Engineer: How does a binder grip a surface where charged and greasy side chains lie side by side? That is the problem posed by the helices and neighbouring strand at this site on the KH-like domain of the GTPase Der, from Natranaerobius thermophilus.

The target is: KRITTADVNRVIEDAVNYTPPPSKKGKRLKIYYATQVRTRPPTFVLFVNNPELMKNSYKRYLQNQLRRAFGFEGTPIRILERVKQ

The starting binder, a 126-residue nanobody, is: QVQLVESGGGLVQPGGSLRLSCAASGFTFKLHSMNWVRQPPGKGLEWVSGIGLIGGRTTYADSVEGRFTIIRDNDKKMVYLQMTSLKTEDTAVYYCAKDTGGLGRKRGTLDGLESEGQGTQVTVSS

Predicted structure:
């Protein structure tokens, strides 16, 4: 199942707005944009300020938001973080 | 094509209540945040309230918090604004708006919002 980049970004934006990423030593994860790169399994790349700021619990939260929005309940979803230069 | 049709406005006395409705079509409703904005007489648009996609977090302008409630019904593709304790400064044309998408847009502002309808007039007058 292929999801448009616009829809992916709407879901990620809403998820971040609802539960912002935690800060660490005054630094907070910023997600600049996201897109789907694979369908089997659904795989999403998030372009971020610093991939080391993506905690496993927050990644799990984002995965659950994507499942709820796009009907992937019970489906493994992969999130890959890449730095945006 | 996107359509947003507002209704439910009217003339009401201060302290009164109204419920505005917005019927949406032409887009995947549940995947868009929805907002109410208003234009008071002789003034520009101001953001009033927003609700996240699916049934997410609600947000309100300071001037209306505690008095207005935004509600969405994804099955009926409807957004509502329940207004109570209305004041004369609430007089405005009210529009519903959908987001245009994109990370980094500022919630609680007009940034990244599109309204398509004619609006519905709310007049609060003694």
């Amino acid at each position: 199942k292929r999801i448009t980049t616009a829809d992916v970004n709407r879901v990620i934006e809403d998820a971040v707005n609802y539960t912002p990423p935690p800060s660490k030593k005054g630094k907070r994860l910023k997600i600049y944009y996201a897109t789907q790169v694979r369908t089997r399994p659904p795989t999403f790349v998030l372009f971020v300020n610093n991939p080391e700021l993506m905690k496993n619990s927050y990644k799990r939260y984002l995965q659950n938001q994507l499942r709820r929005a796009f009907g992937f309940e019970g489906t493994p979803i992969r999130i890959l973080e890449r730095v945006k230069q | 094509q996107v359509q947003l049709v507002e209704s439910g406005g009217g003339l009401v006395q201060p302290g009164g209540s109204l419920r505005l409705s917005c019927a949406a079509s032409g887009f995947t409703f549940k995947l868009h945040s929805m907002n109410w904005v208003r234009q008071p007489p002789g003034k520009g648009l101001e953001w009033v309230s927003g609700i996240g996609l699916i049934g997410g977090r609600t947000t309100y302008a300071d001037s209306v918090e505690g008095r207005f409630t935004i509600i969405r019904d994804n099955d009926k593709k409807m957004v509502y604004l329940q207004m109570t304790s209305l004041k004369t400064e609430d007089t405005a044309v009210y529009y519903c708006a959908k987001d245009t998408g994109g990370l980094g847009r500022k919630r609680g502002t007009l940034d990244g919002l599109e309204s398509e309808g004619q609006g519905t007039q709310v007049t609060v007058s003694s």

Analyst: All structures and outcomes here are computed, not measured. Numbering runs sequentially along each chain, without an antibody scheme. Each trial makes one mutation in the current lead, the best binder so far, and is compared with it.

Engineer: Binder Leu31, in the first binding loop, CDR1, rests against target Asp7, Ala69 and Phe70. Is p.Leu31Asp worth synthesizing for tighter binding?

Analyst: No, it is predicted to bind far worse. No reliable pose emerges, but a carboxylate would plausibly be unwelcome beside two nonpolar residues and another acid.

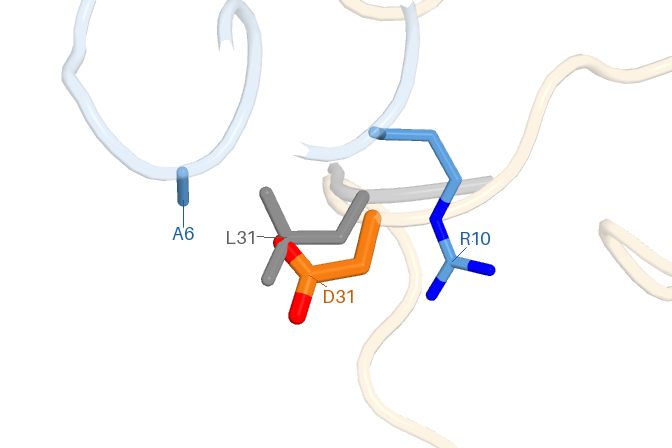
Close-up of p.Leu31Asp, with the old binder laid onto the new pose, the old side chain gray, the new one orange, and target Ala6 and Arg10 blue. Each close-up shows one of several predicted models, with close polar atoms joined by dashes; the text counts only contacts that most of the models share.

Engineer: Binder Gly104, in CDR3, has no consistent target contact. What is the impact of p.Gly104Asn?

Analyst: Predicted binding strength decreases. The binder's placement becomes uncertain. Glycine may allow a backbone turn that other residues adopt less easily.

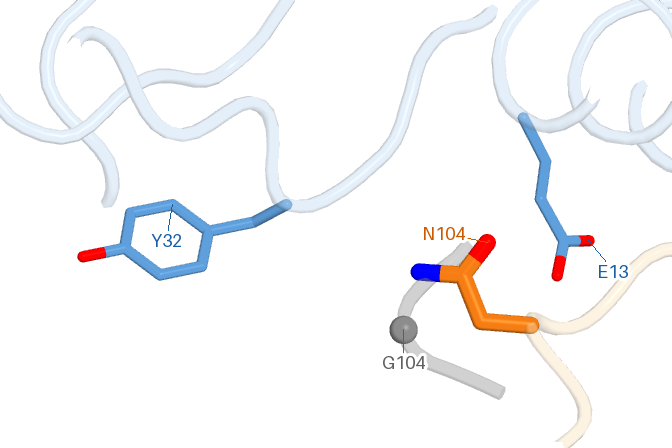
The p.Gly104Asn mutation with target Glu13 and Tyr32.

Engineer: Back at binder Leu31, against target Asp7, Ala69 and Phe70, does p.Leu31Val improve binding, or is it a liability?

Analyst: It's probably a liability, by prediction. There is no dependable geometry to inspect. Valine stays nonpolar but may be too short to reach the patch leucine covers.

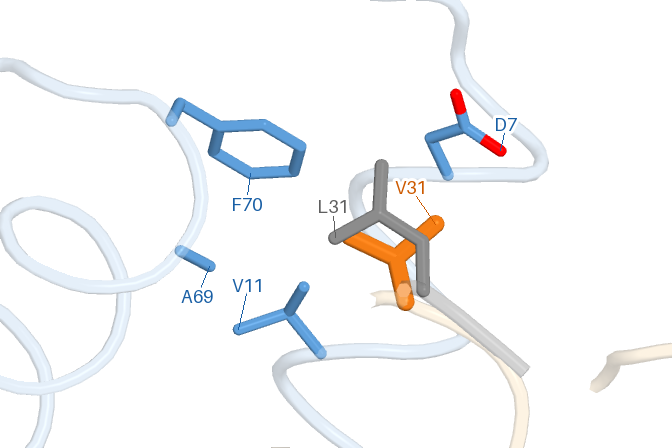
The p.Leu31Val mutation with target Asp7, Val11, Ala69 and Phe70.

Engineer: Next door, binder Lys30 only grazes target Ala69. Is the p.Lys30Trp variant a weaker or stronger partner?

Analyst: Far weaker, it appears from the model, which finds no convincing arrangement. Either the added bulk or the lost charge could be responsible.

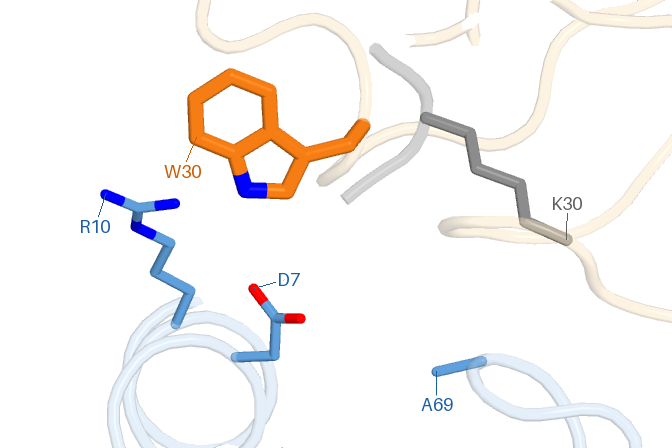
The p.Lys30Trp mutation with target Asp7, Arg10 and Ala69.

Engineer: Sort p.Lys30Ile, replacing that same lysine near target Ala69: stronger binder, weaker binder, or no change?

Analyst: A much weaker binder, as predicted here, with no trustworthy pose. Both hydrophobic replacements fare badly, suggesting that this position prefers something polar or positive. Lysine's faint contact does not explain so large an effect.

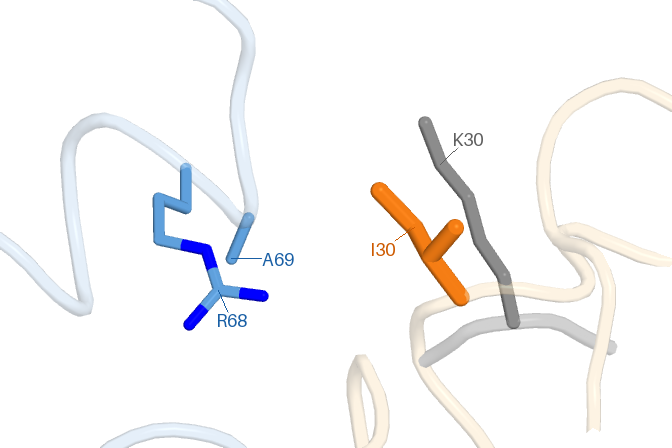
The p.Lys30Ile mutation with target Arg68 and Ala69.

Engineer: Binder Leu103, in CDR3, nestles between target Ile12 and Glu13 on a helix and target Ile31, Tyr32 and Tyr33 on a strand. What would you expect from p.Leu103Trp?

Analyst: Expect weaker binding. The new contacts cannot be assigned reliably, but the rigid indole may be too large for that recess.

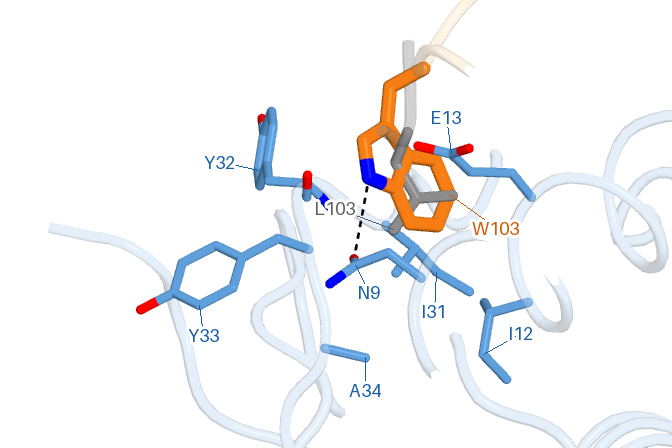
The p.Leu103Trp mutation with target residues including Ile12, Glu13, Ile31 and Tyr33.

Engineer: In the same loop, binder Gly101 just brushes target Arg10. Is p.Gly101Asp worth making for tighter binding?

Analyst: Probably not; predicted binding looks unchanged, so glycine stays. The aspartate only skims target Ala6, Asn9 and Arg10, forming no salt bridge. Binder Leu103 gains a backbone hydrogen bond to target Glu13 but loses some strand packing. Binder Asp99 comes close to that like-charged glutamate, and binder Arg105 loses its salt bridge to it. Gains and losses may cancel.

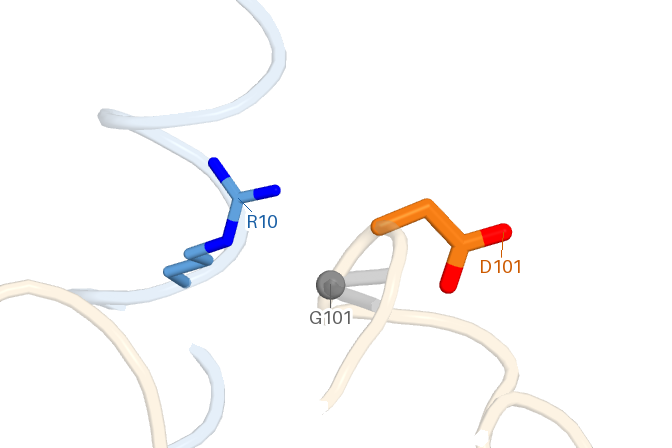
The p.Gly101Asp mutation with target Arg10.

Engineer: What is the impact of p.Leu103Val, shortening the leucine between the target's helix and strand?

Analyst: Computed binding strength decreases, and the pose is unresolved. Valine may underfill the recess. Together with tryptophan, that suggests a narrow size tolerance.

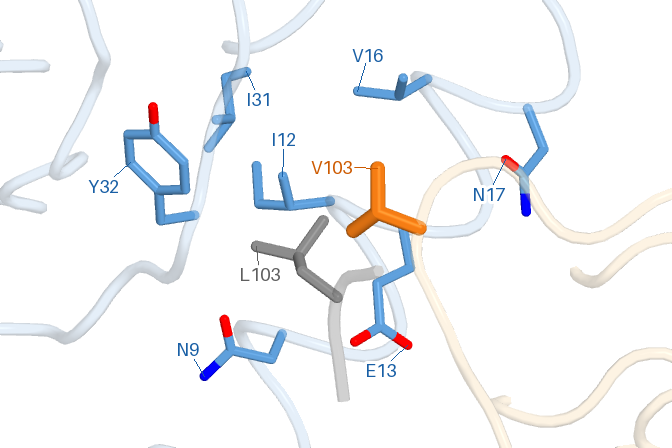
The p.Leu103Val mutation with target residues including Ile12, Glu13, Ile31 and Tyr32.

Engineer: Binder His32, in CDR1, lies against target Arg10 and hydrogen-bonds to it. Is p.His32Gln an improvement or a liability?

Analyst: It's a large predicted liability. The model settles on no clear complex. Glutamine can also hydrogen-bond, so the missing feature may be a flat ring for the arginine to lean on.

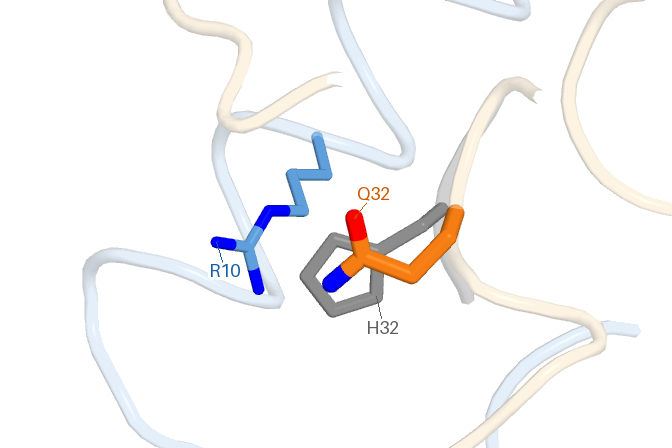
The p.His32Gln mutation with target Arg10.

Engineer: For that same histidine on target Arg10, does p.His32Tyr make a weaker or stronger partner?

Analyst: Stronger, it appears from the prediction, and it replaces the starting design as the current lead. Tyrosine keeps both the packing and the hydrogen bond, and binder Ser33 gains a hydrogen bond to target Asp14. Some contacts go, including the salt bridge from binder Asp99 to target Arg10. The larger ring may offer the arginine a better face.

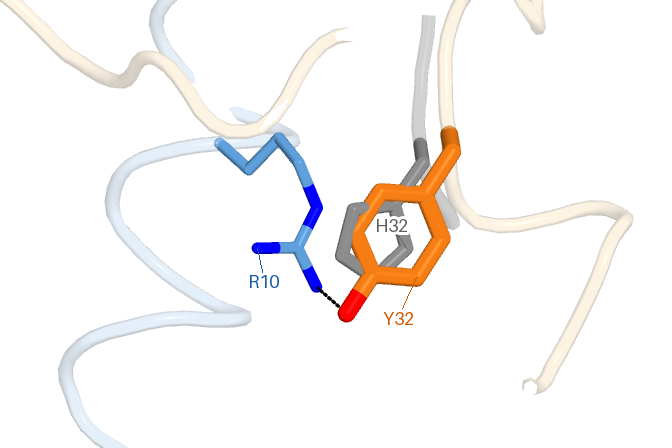
The p.His32Tyr mutation with target Arg10.

Engineer: In the current lead, binder Arg57, in CDR2, leans on target Tyr18. Which bin takes p.Arg57Lys: stronger, weaker or unchanged?

Analyst: Stronger binder, as modelled, so it is carried forward with p.His32Tyr. Lysine touches the same tyrosine, while binder Arg105 gains a salt bridge to target Glu13. With the charge and local contact unchanged, the cause of the gain is unclear.

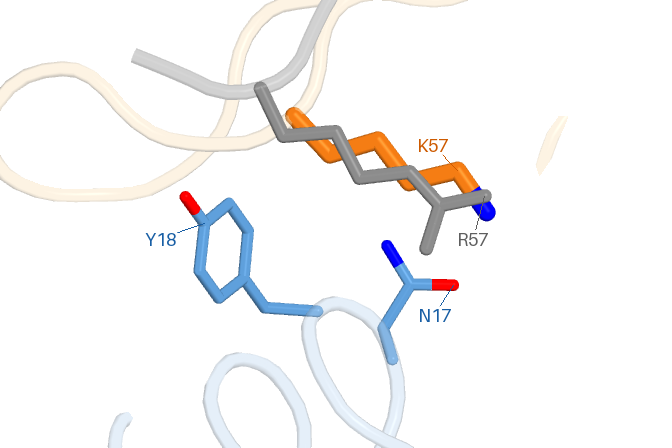
The p.Arg57Lys mutation with target Asn17 and Tyr18.

Engineer: Binder Ser33, at the end of CDR1, now makes only glancing contact with target Asp14. What would you expect from p.Ser33Leu?

Analyst: Expect weaker binding. Leucine presses against that aspartate and binder Ile54 gains packing, but binder Arg105 loses its hold on target Glu13. Covering a carboxylate with a greasy group may strip away water without replacing its hydrogen bonds.

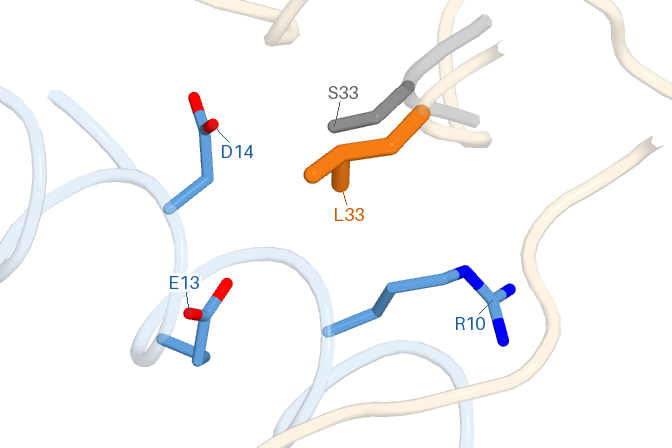
The p.Ser33Leu mutation with target Arg10, Glu13 and Asp14.

Engineer: Binder Leu103 now touches target Asn9 as well as its earlier helix and strand partners. Is p.Leu103Ile worth synthesizing?

Analyst: No, the prediction is that it probably binds worse. Isoleucine reaches the same residues, while binder Ile54 gains packing and binder Arg105 loses its salt bridge. Those contacts settle little, though branching next to the backbone may fit less comfortably, as it may for valine.

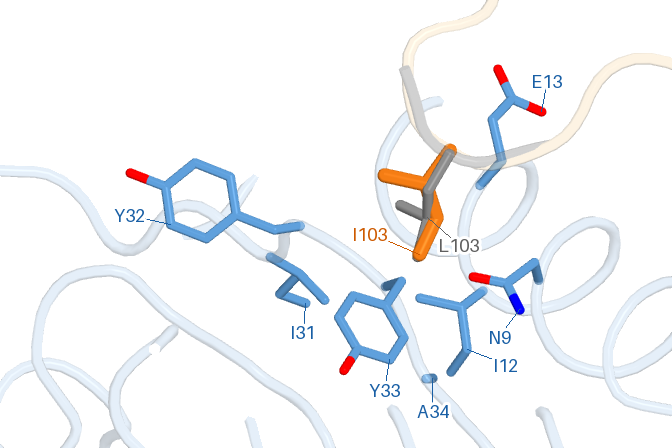
The p.Leu103Ile mutation with target residues including Asn9, Ile12, Ile31 and Tyr33.

Engineer: Binder Lys57 rests on target Tyr18. What is the impact of p.Lys57Met?

Analyst: Predicted binding strength decreases sharply. Methionine touches target Asn17 and Tyr18, but binder Leu31 trades target Ala69 for Asp7, and binder Leu103 loses target Asn9 and Ile31. Methionine is close to lysine in size, so the charge or hydrogen-bonding tip that lysine and arginine share seems important.

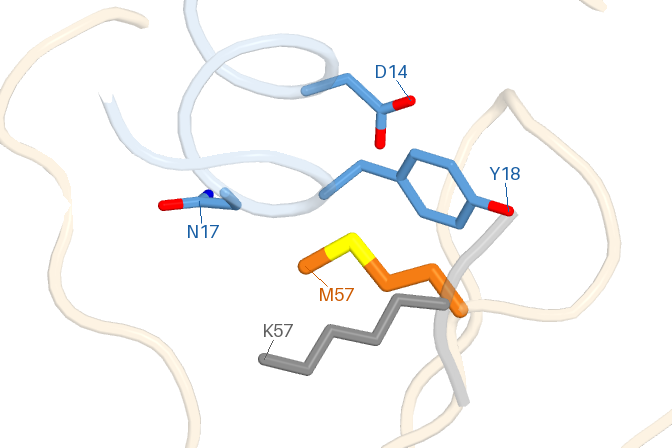
The p.Lys57Met mutation with target Asp14, Asn17 and Tyr18.

Engineer: Binder Arg107, in CDR3, forms salt bridges with target Glu13 and Asp14 and touches target Asn17. Does p.Arg107Tyr help, or is it a liability?

Analyst: It's a liability in the model. Tyrosine hydrogen-bonds to target Glu13 and lies against it and Asn17, but the salt bridges go, as does that of binder Arg105. A neutral hydroxyl is probably a poor substitute for a cation beside paired acids.

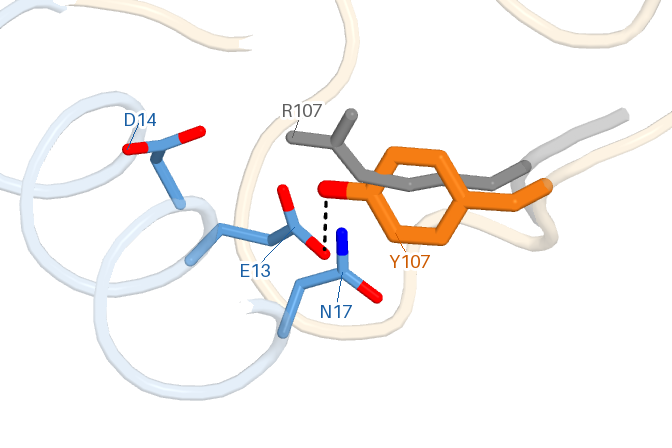
The p.Arg107Tyr mutation with target Glu13, Asp14 and Asn17.

Engineer: Binder Tyr32 sits against target Arg10 and hydrogen-bonds to it. Does the reversion p.Tyr32His give a weaker or stronger partner now?

Analyst: Weaker, the prediction suggests. Histidine keeps the packing but here lacks the hydrogen bond. Binder Leu31 also loses its backbone hydrogen bond to that arginine, and binder Arg105 lets go of target Glu13. Tyrosine is thus preferred in both backgrounds, perhaps because it positions target Arg10 better.

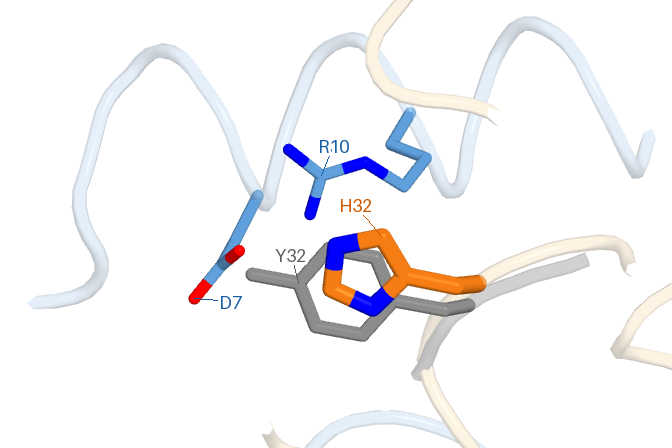
The p.Tyr32His mutation with target Asp7 and Arg10.

Engineer: Binder Gly52, in CDR2, scarcely reaches target Asp14. Sort p.Gly52Arg: stronger, weaker or no change?

Analyst: A far weaker binder, by prediction. Arginine forms a salt bridge with target Asp14, touches target Tyr18 and hydrogen-bonds to target Gln65, but the pose shifts. Binder Leu31 leaves target Ala69 and Phe70, and binder Tyr32 loses its hydrogen bond to target Arg10. Making room apparently costs more than the new contacts repay.

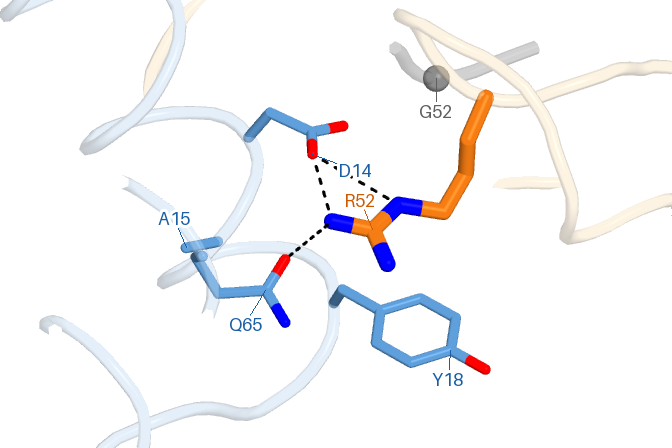
The p.Gly52Arg mutation with target Asp14, Ala15, Tyr18 and Gln65.

Engineer: Also in CDR2, binder Ile54 lies against target Ala69. What would you expect from p.Ile54Trp?

Analyst: Expect stronger binding; this variant becomes the current lead. Tryptophan covers target Arg68 as well as Ala69, and its broad ring plausibly suits the long arginine side chain. The salt bridge from binder Arg105 to target Glu13 disappears, so that bridge alone cannot account for the outcomes across these trials.

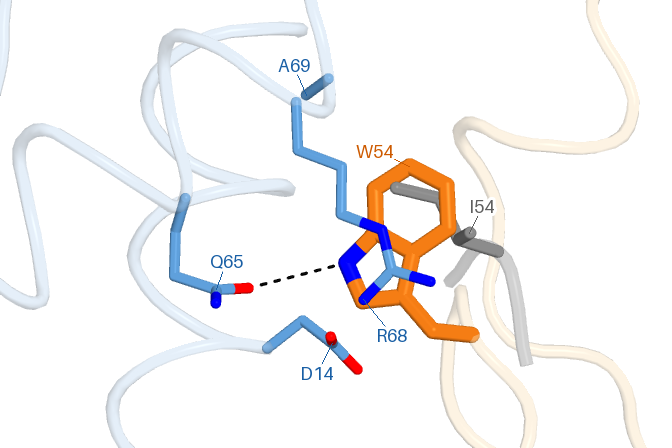
The p.Ile54Trp mutation with target Asp14, Gln65, Arg68 and Ala69.

Engineer: Which design comes out best overall?

Analyst: The one carrying p.His32Tyr, p.Ile54Trp and p.Arg57Lys. It is predicted to be far better than the start, with moderate confidence in the modelled interface.

Its sequence is: QVQLVESGGGLVQPGGSLRLSCAASGFTFKLYSMNWVRQPPGKGLEWVSGIGLWGGKTTYADSVEGRFTIIRDNDKKMVYLQMTSLKTEDTAVYYCAKDTGGLGRKRGTLDGLESEGQGTQVTVSS

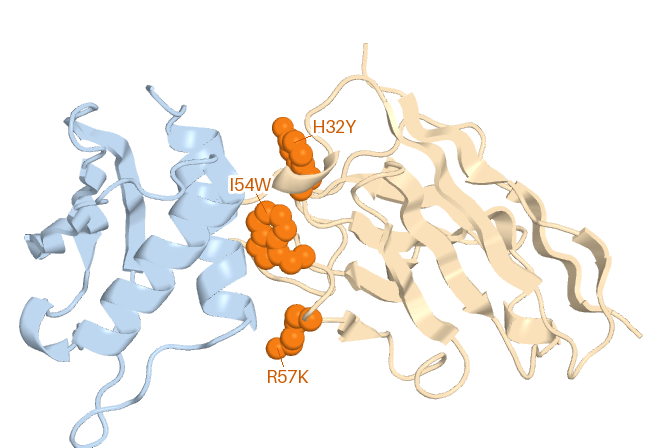
The whole final complex, with the target pale blue, the binder pale orange and the side chains that differ from the start as orange spheres.

Engineer: So what does this target want from a binder?

Analyst: The predictions favor well-fitted nonpolar side chains on the greasy patches: binder Leu31 on target Ala69 and Phe70, and binder Leu103 between the target's helix and strand. No replacement tried matches leucine at either position. They also favor aromatic rings beside the target's arginines, with binder Tyr32 on target Arg10 and binder Trp54 across target Arg68 and Ala69.

Nearby, they favor positive side chains. Binder Arg107 pairs with target Glu13 and Asp14, and binder Lys57 hydrogen-bonds to the backbone of target Asn17 in the final model. Backbone hydrogen bonds also link binder Leu31 to target Arg10 and binder Leu53 to target Asp14.

On the binder, the predictions argue against an acid at position 31, glutamine at 32, hydrophobic replacements at 30 or 33, and removing the charge at 57 or 107. They also favor keeping Gly52 and Gly104, which hardly contact the target but may give the loops the room and shape to place their neighbours.